A tyrosine in a helical stretch is the most distinctive residue of this site on a nucleotidyltransferase domain-containing protein from Bdellovibrionales. Around it lie leucines, a valine, polar side chains and a proline-serine loop segment. The binder is a nanobody, numbered sequentially along its chain. All structures and effects here are computed, and none has been confirmed by experiment.

Target: MGLLRLSKNPVGFDPIVKAKGIVQSIPSKALIRSARIFGSAVSGNMTPDSDLDILLTFDNLNNLELVKNEIFYVIKVDIAIDWIFKIHDDYELNKDIGGVCFEAAHYGKDIL

Starting nanobody: EVQLVESGGGLVQAGGSLRLSCVASGIIIRGHILAWYRQPPGNERDWVATIYKSLSGEADSVKGRFTVSRDNAKNTLYLQMNSLEPEDTATYYCWDAQEHIWGQGTLVTVSS

Predicted complex (target, then binder):
Amino acid sequence: MGLLRLSKNPVGFDPIVKAKGIVQSIPSKALIRSARIFGSAVSGNMTPDSDLDILLTFDNLNNLELVKNEIFYVIKVDIAIDWIFKIHDDYELNKDIGGVCFEAAHYGKDIL
Amino acid sequence: EVQLVESGGGLVQAGGSLRLSCVASGIIIRGHILAWYRQPPGNERDWVATIYKSLSGEADSVKGRFTVSRDNAKNTLYLQMNSLEPEDTATYYCWDAQEHIWGQGTLVTVSS
């Protein structure tokens, strides 16, 4: 049922596979420390109006800002994405406390 | 006509240095995301370095040896390549992310 349920996704695509492809299309993807998809794409509650929720972490602010601007100017996608950018150490500090880092860490999947 | 033209490639001994230039015409590169890629013989094009305003990043394989920079007054992107190794042998291309254009490439050959 789990794998068959993925083939019957109500939005007509596999959001994990889609998100992996999008991240792999980022020119400076080597600067990404980690990438997690979470939210409705993982829980199976996606609707046609749902965004993909993707959290990216970086070793430092320079890498974060560089990739963030590449995404803004260069990445062309046919689905709405809610991008969250974090310094990896901040993500690690917060991932067991709460908020978006907790959701990505505990209910997300690695897509790098 | 919009063009990027690389120059400065050549034959150099291991341990040597080269400075590559990429002159843009038909566009103003100020504020653009600019990158260097390289294609080793018989291999795919690999990311080397990106610059955006005061931000820059380099691939791990060249970090500490290569420096990307720009001169907006000359509409030119640079790659300073130090401590060259035979593995750096490749055709080097500049790329403008916003215009989605590549230069023609300049060959760098590093001999032992």

At the start, the nanobody's I33, Y52 and Q98 surround that tyrosine, the target's Y73, while framework W47 rests against the target's S28, A30 and L31. Mutations always refer to the nanobody, and each trial is compared with the working design, the best so far.

## Trial 1

Y52T, L55I, S56G and H100D together are predicted to diminish binding sharply. In CDR2, Y52 had covered the target's N69 and Y73 and hydrogen-bonded to N69, while L55 lay against N62, E65 and L66. The variant has no reliable pose. Threonine probably cannot reach as far as the ring, though any of these mutations could contribute.

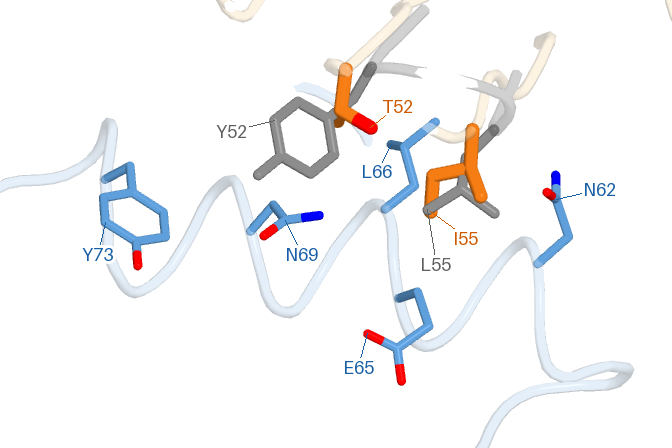
L55I and Y52T near the target's N62, E65, L66, N69 and Y73, with old side chains gray, new ones orange and target residues blue. Dashes in these pictures mark polar contacts in a single prediction; the description keeps to bonds found in a majority of the models.

## Trial 2

With T50L, L55I, W95I and Q98V, predicted affinity falls steeply, and the nanobody cannot be placed with confidence. Leucine lacks the hydroxyl that T50 offers the target's S28. In CDR3, smaller side chains replace W95, which met the target's P27 and V74, and Q98, which met Y73, plausibly leaving gaps.

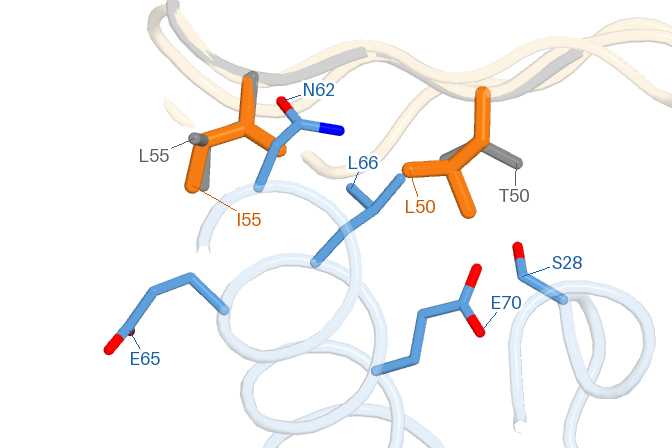
T50L and L55I, overlaid on the earlier pose, near the target's S28, N62, E65, L66 and E70.

## Trial 3

L55F and G57E are predicted to diminish binding greatly, leaving the pose uncertain. A rigid ring may not fit leucine's space along the target's helix. G57 only grazed the target's L31 and L66, and glutamate would put bulk and charge near those greasy side chains.

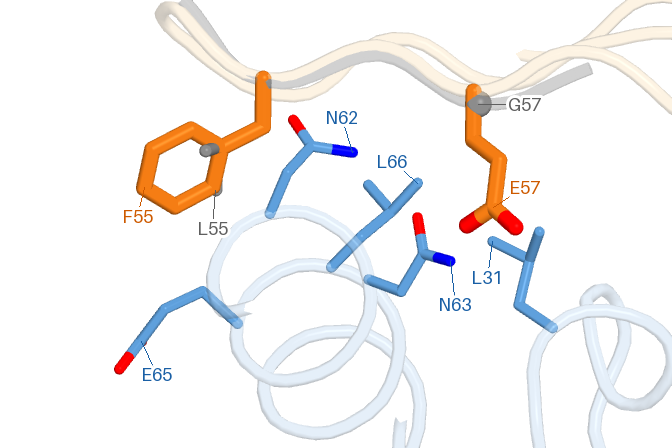
L55F and G57E, overlaid on the earlier pose, near the target's L31, N62, E65 and L66.

## Trial 4

Y52F with Q98M is predicted to boost binding, and this becomes the working design. F52 still covers the target's N69 and Y73, so the lost hydrogen bond appears dispensable. M98 stays against Y73, where a flexible, nonpolar thioether may suit the ring better than an amide. The target's V74 now meets the nanobody's A97 instead of W95. Either mutation could account for the gain.

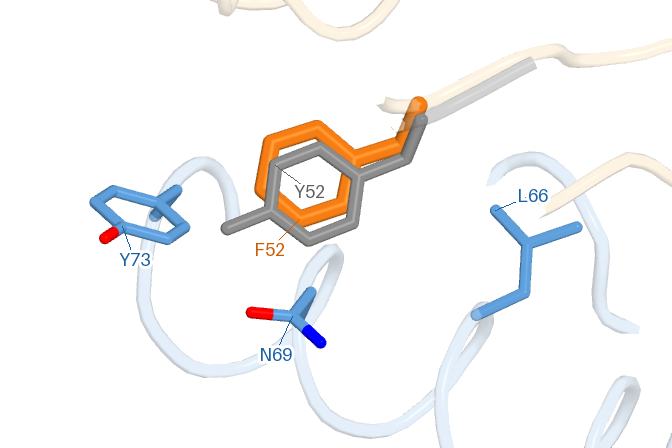
Y52F beside the target's L66, N69 and Y73.

## Trial 5

F52E and L55H bring a large fall in predicted affinity. No dependable pose remains. Both swap hydrophobic packing for polar groups, and a carboxylate is probably a poor substitute for a phenyl ring against the target's Y73.

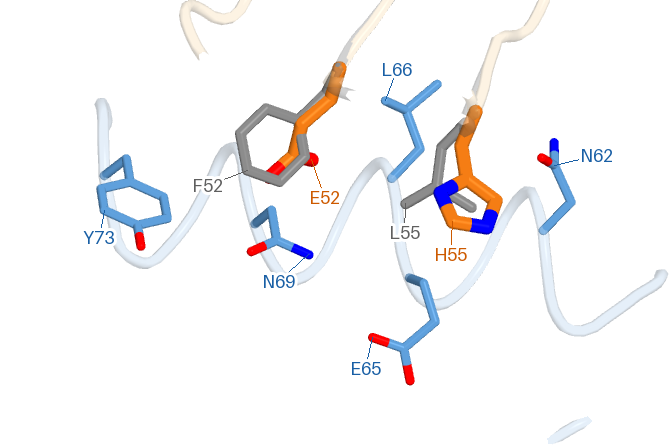
L55H and F52E, overlaid on the earlier pose, near the target's N62, E65, L66, N69 and Y73.

## Trial 6

Predicted affinity falls sharply with L55D and W95Y. Aspartate would sit beside the target's E65 and L66, risking repulsion from one and offering little to the other. Tyrosine has less surface than tryptophan to lay on the target's P27. Without a trustworthy pose, both explanations are tentative.

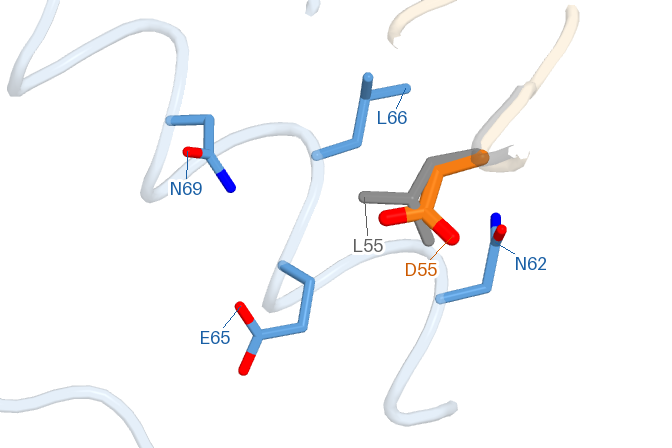
L55D, overlaid on the earlier pose, near the target's N62, E65, L66 and N69.

## Trial 7

The pair T50L and F52H is predicted to diminish binding severely, with no convincing placement. T50 had both bonded to the target's S28 and touched L66, and leucine is bulkier and cannot make that bond. Histidine keeps a ring at 52, but a smaller, more polar one.

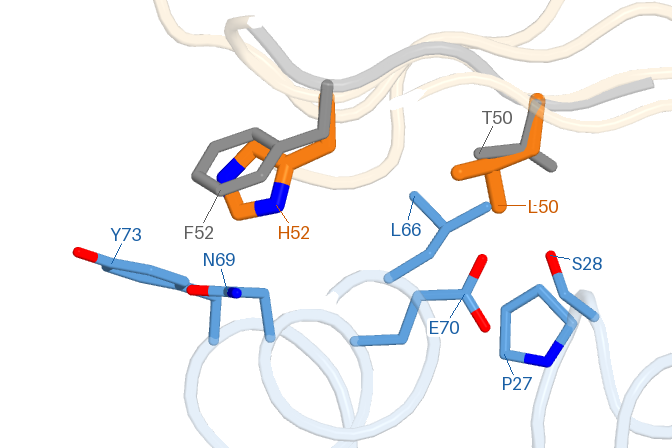
T50L and F52H, overlaid on the earlier pose, near the target's S28, L66, N69 and Y73.

## Trial 8

After E58Y and E99L, predicted affinity rises, and both join the working design. Position 58 only brushes the target's L31 before and after, and 99 makes no lasting contact, so contacts don't explain the gain. Shedding negative charge might help near a site containing the target's E65 and E70.

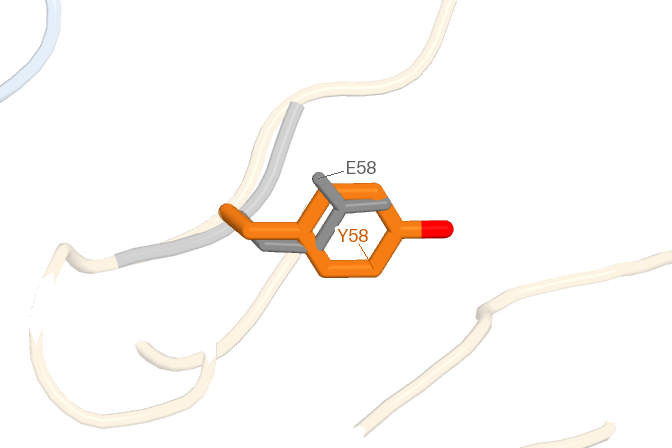
E58Y, with no target residue close enough to draw.

## Trial 9

I29L and H32Q leave predicted affinity essentially unchanged, and neither is kept. These CDR1 positions have no consistent contact with the target in either form, which fits their tolerance of mild substitutions.

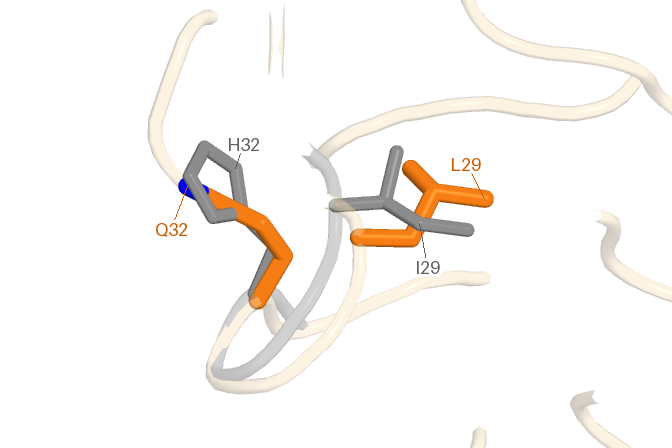
I29L and H32Q, with no target residue close enough to draw.

## Trial 10

Combining L55H, S56Y, G57L and Y58E is predicted to diminish binding heavily. This rewrites the CDR2 stretch that packed on the target's L66 and made a backbone hydrogen bond from S56 to the target's N62. The pose becomes unreliable, perhaps because larger side chains at 56 and 57 distort the loop.

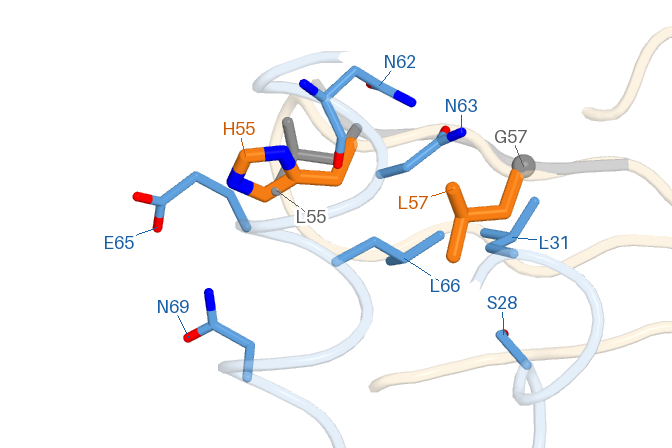
L55H and G57L, overlaid on the earlier pose, near the target's L31, N62, E65 and L66.

## Trial 11

With I33D, L55Q, Y58R and M98I, predicted affinity falls a long way and no clear pose emerges. I33 had packed on the target's E70 and Y73, so aspartate would bring like charges together. Glutamine makes 55 polar, and branched isoleucine may not follow Y73 as methionine did.

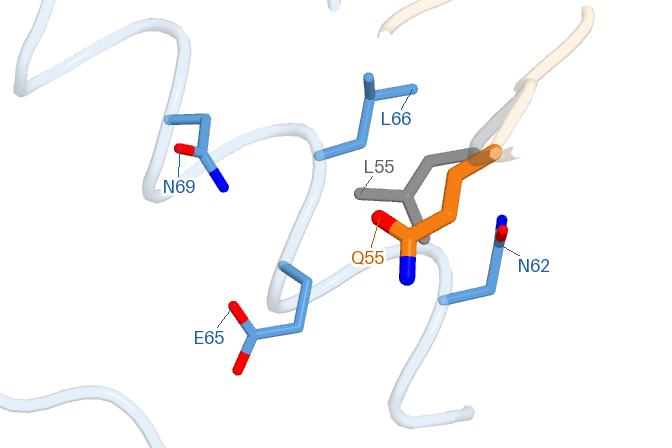
L55Q, overlaid on the earlier pose, near the target's N62, E65, L66 and N69.

## Trial 12

R30E, H32Q, S56T and H100G are predicted to boost binding, and all are carried forward. T56 keeps serine's backbone hydrogen bond to the target's N62, while the other positions stay clear of steady contact. The contacts offer no explanation, though loop shape could matter. R30E adds negative charge, which cautions against a simple charge account of trial 8.

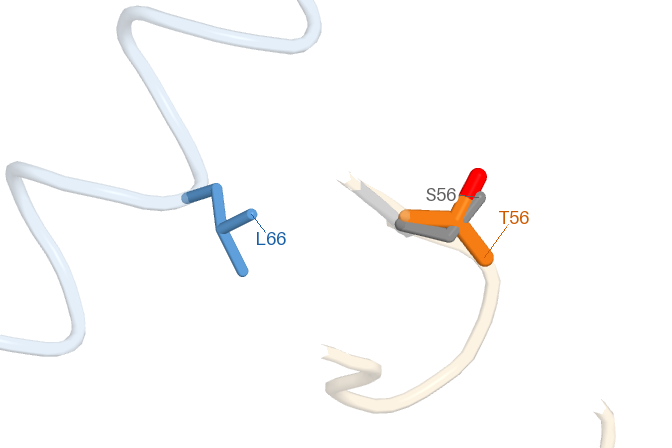
S56T beside the target's L66.

## Trial 13

F52Y and A97F make predicted affinity fall markedly. A97 had touched only the target's V74, whereas F97 also reaches P27 and E70. Meanwhile, the nanobody's W95 loses P27, and Y52 keeps N69 but not Y73. Since tyrosine at 52 did reach Y73 in the starting design, crowding by F97 is the likelier cause.

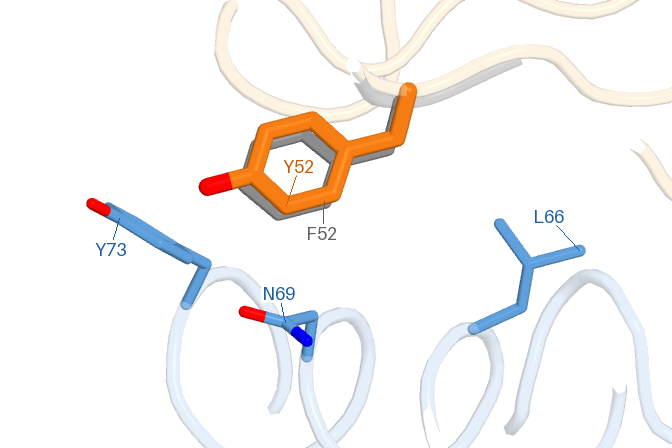
F52Y beside the target's L66, N69 and Y73.

## Trial 14

I33N plus G57M is predicted to diminish binding substantially, and the placement is again uncertain. Asparagine, though uncharged, takes hydrophobic surface away from the target's Y73. Methionine may also be too large at 57, where glycine could allow a tight turn or close approach.

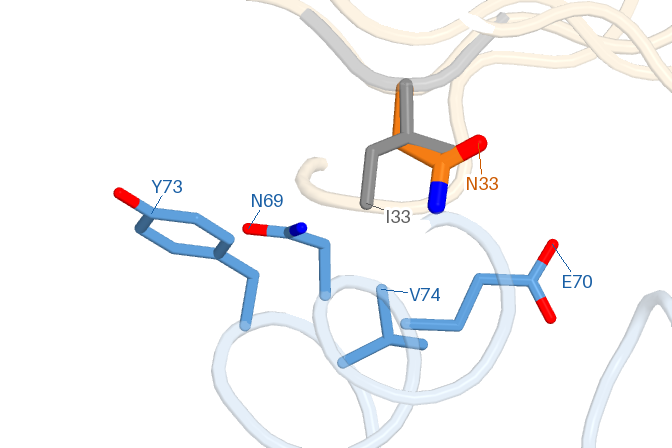
I33N, overlaid on the earlier pose, near the target's N69, E70, Y73 and V74.

## Trial 15

Predicted affinity falls steeply on making T50D and Y58F, and no credible pose is found. Y58F merely removes a hydroxyl at the edge of the interface, so suspicion rests on T50D. It replaces threonine's bond to the target's S28 and its packing on L66 with a charge that is probably partly buried.

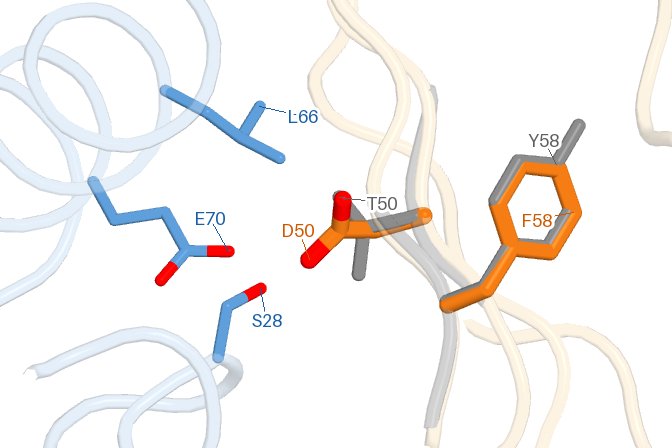
T50D and Y58F, overlaid on the earlier pose, with the target's S28, L66 and E70.

## Trial 16

L55Y with A97V is predicted to diminish binding greatly. The nanobody shifts: Y55 keeps the target's L66 but trades N62 and E65 for L31, and V97 adds N69 to V74. The nanobody's I33 slides from E70 and Y73 to L66 and N69, and its W47 leaves S28 for P27. The larger side chains seem to push it out of register.

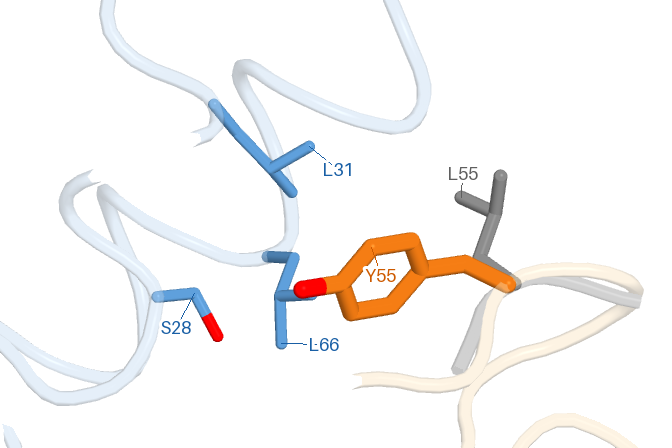
L55Y near the target's S28, L31 and L66, with the earlier nanobody overlaid on the new pose.

## What the target wants

The best design comes from trial 12 and carries R30E, H32Q, Y52F, S56T, E58Y, Q98M, E99L and H100G. Its modelled pose is confident, and its predicted affinity is far above the start's.

Final nanobody: EVQLVESGGGLVQAGGSLRLSCVASGIIIEGQILAWYRQPPGNERDWVATIFKSLTGYADSVKGRFTVSRDNAKNTLYLQMNSLEPEDTATYYCWDAMLGIWGQGTLVTVSS

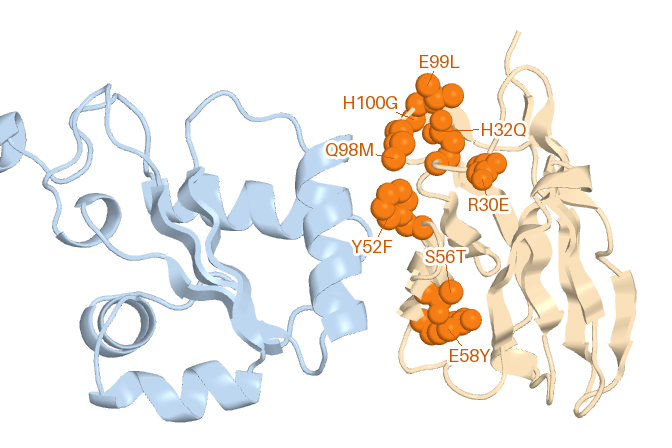
The final complex, with the target pale blue, the nanobody pale orange and side chains that differ from the start as orange spheres.

The predictions favor nonpolar side chains around the target's Y73, namely the nanobody's I33, F52 and M98. They favor leucine at 55 against the target's N62, E65 and L66, a small hydroxyl residue at 50 for S28, and a backbone at 56 that can bond to N62. The nanobody's W47 covers the target's S28, A30 and L31, its W95 covers P27, and a small A97 fits against V74.

The predictions argue against acidic or amide side chains at 33 and 55, losing the six-membered ring at 52, and added bulk at 50, 57 or 97. Peripheral positions such as 30, 32, 99 and 100 leave more room for change. Every trial combined mutations, so these single-position preferences remain inferences.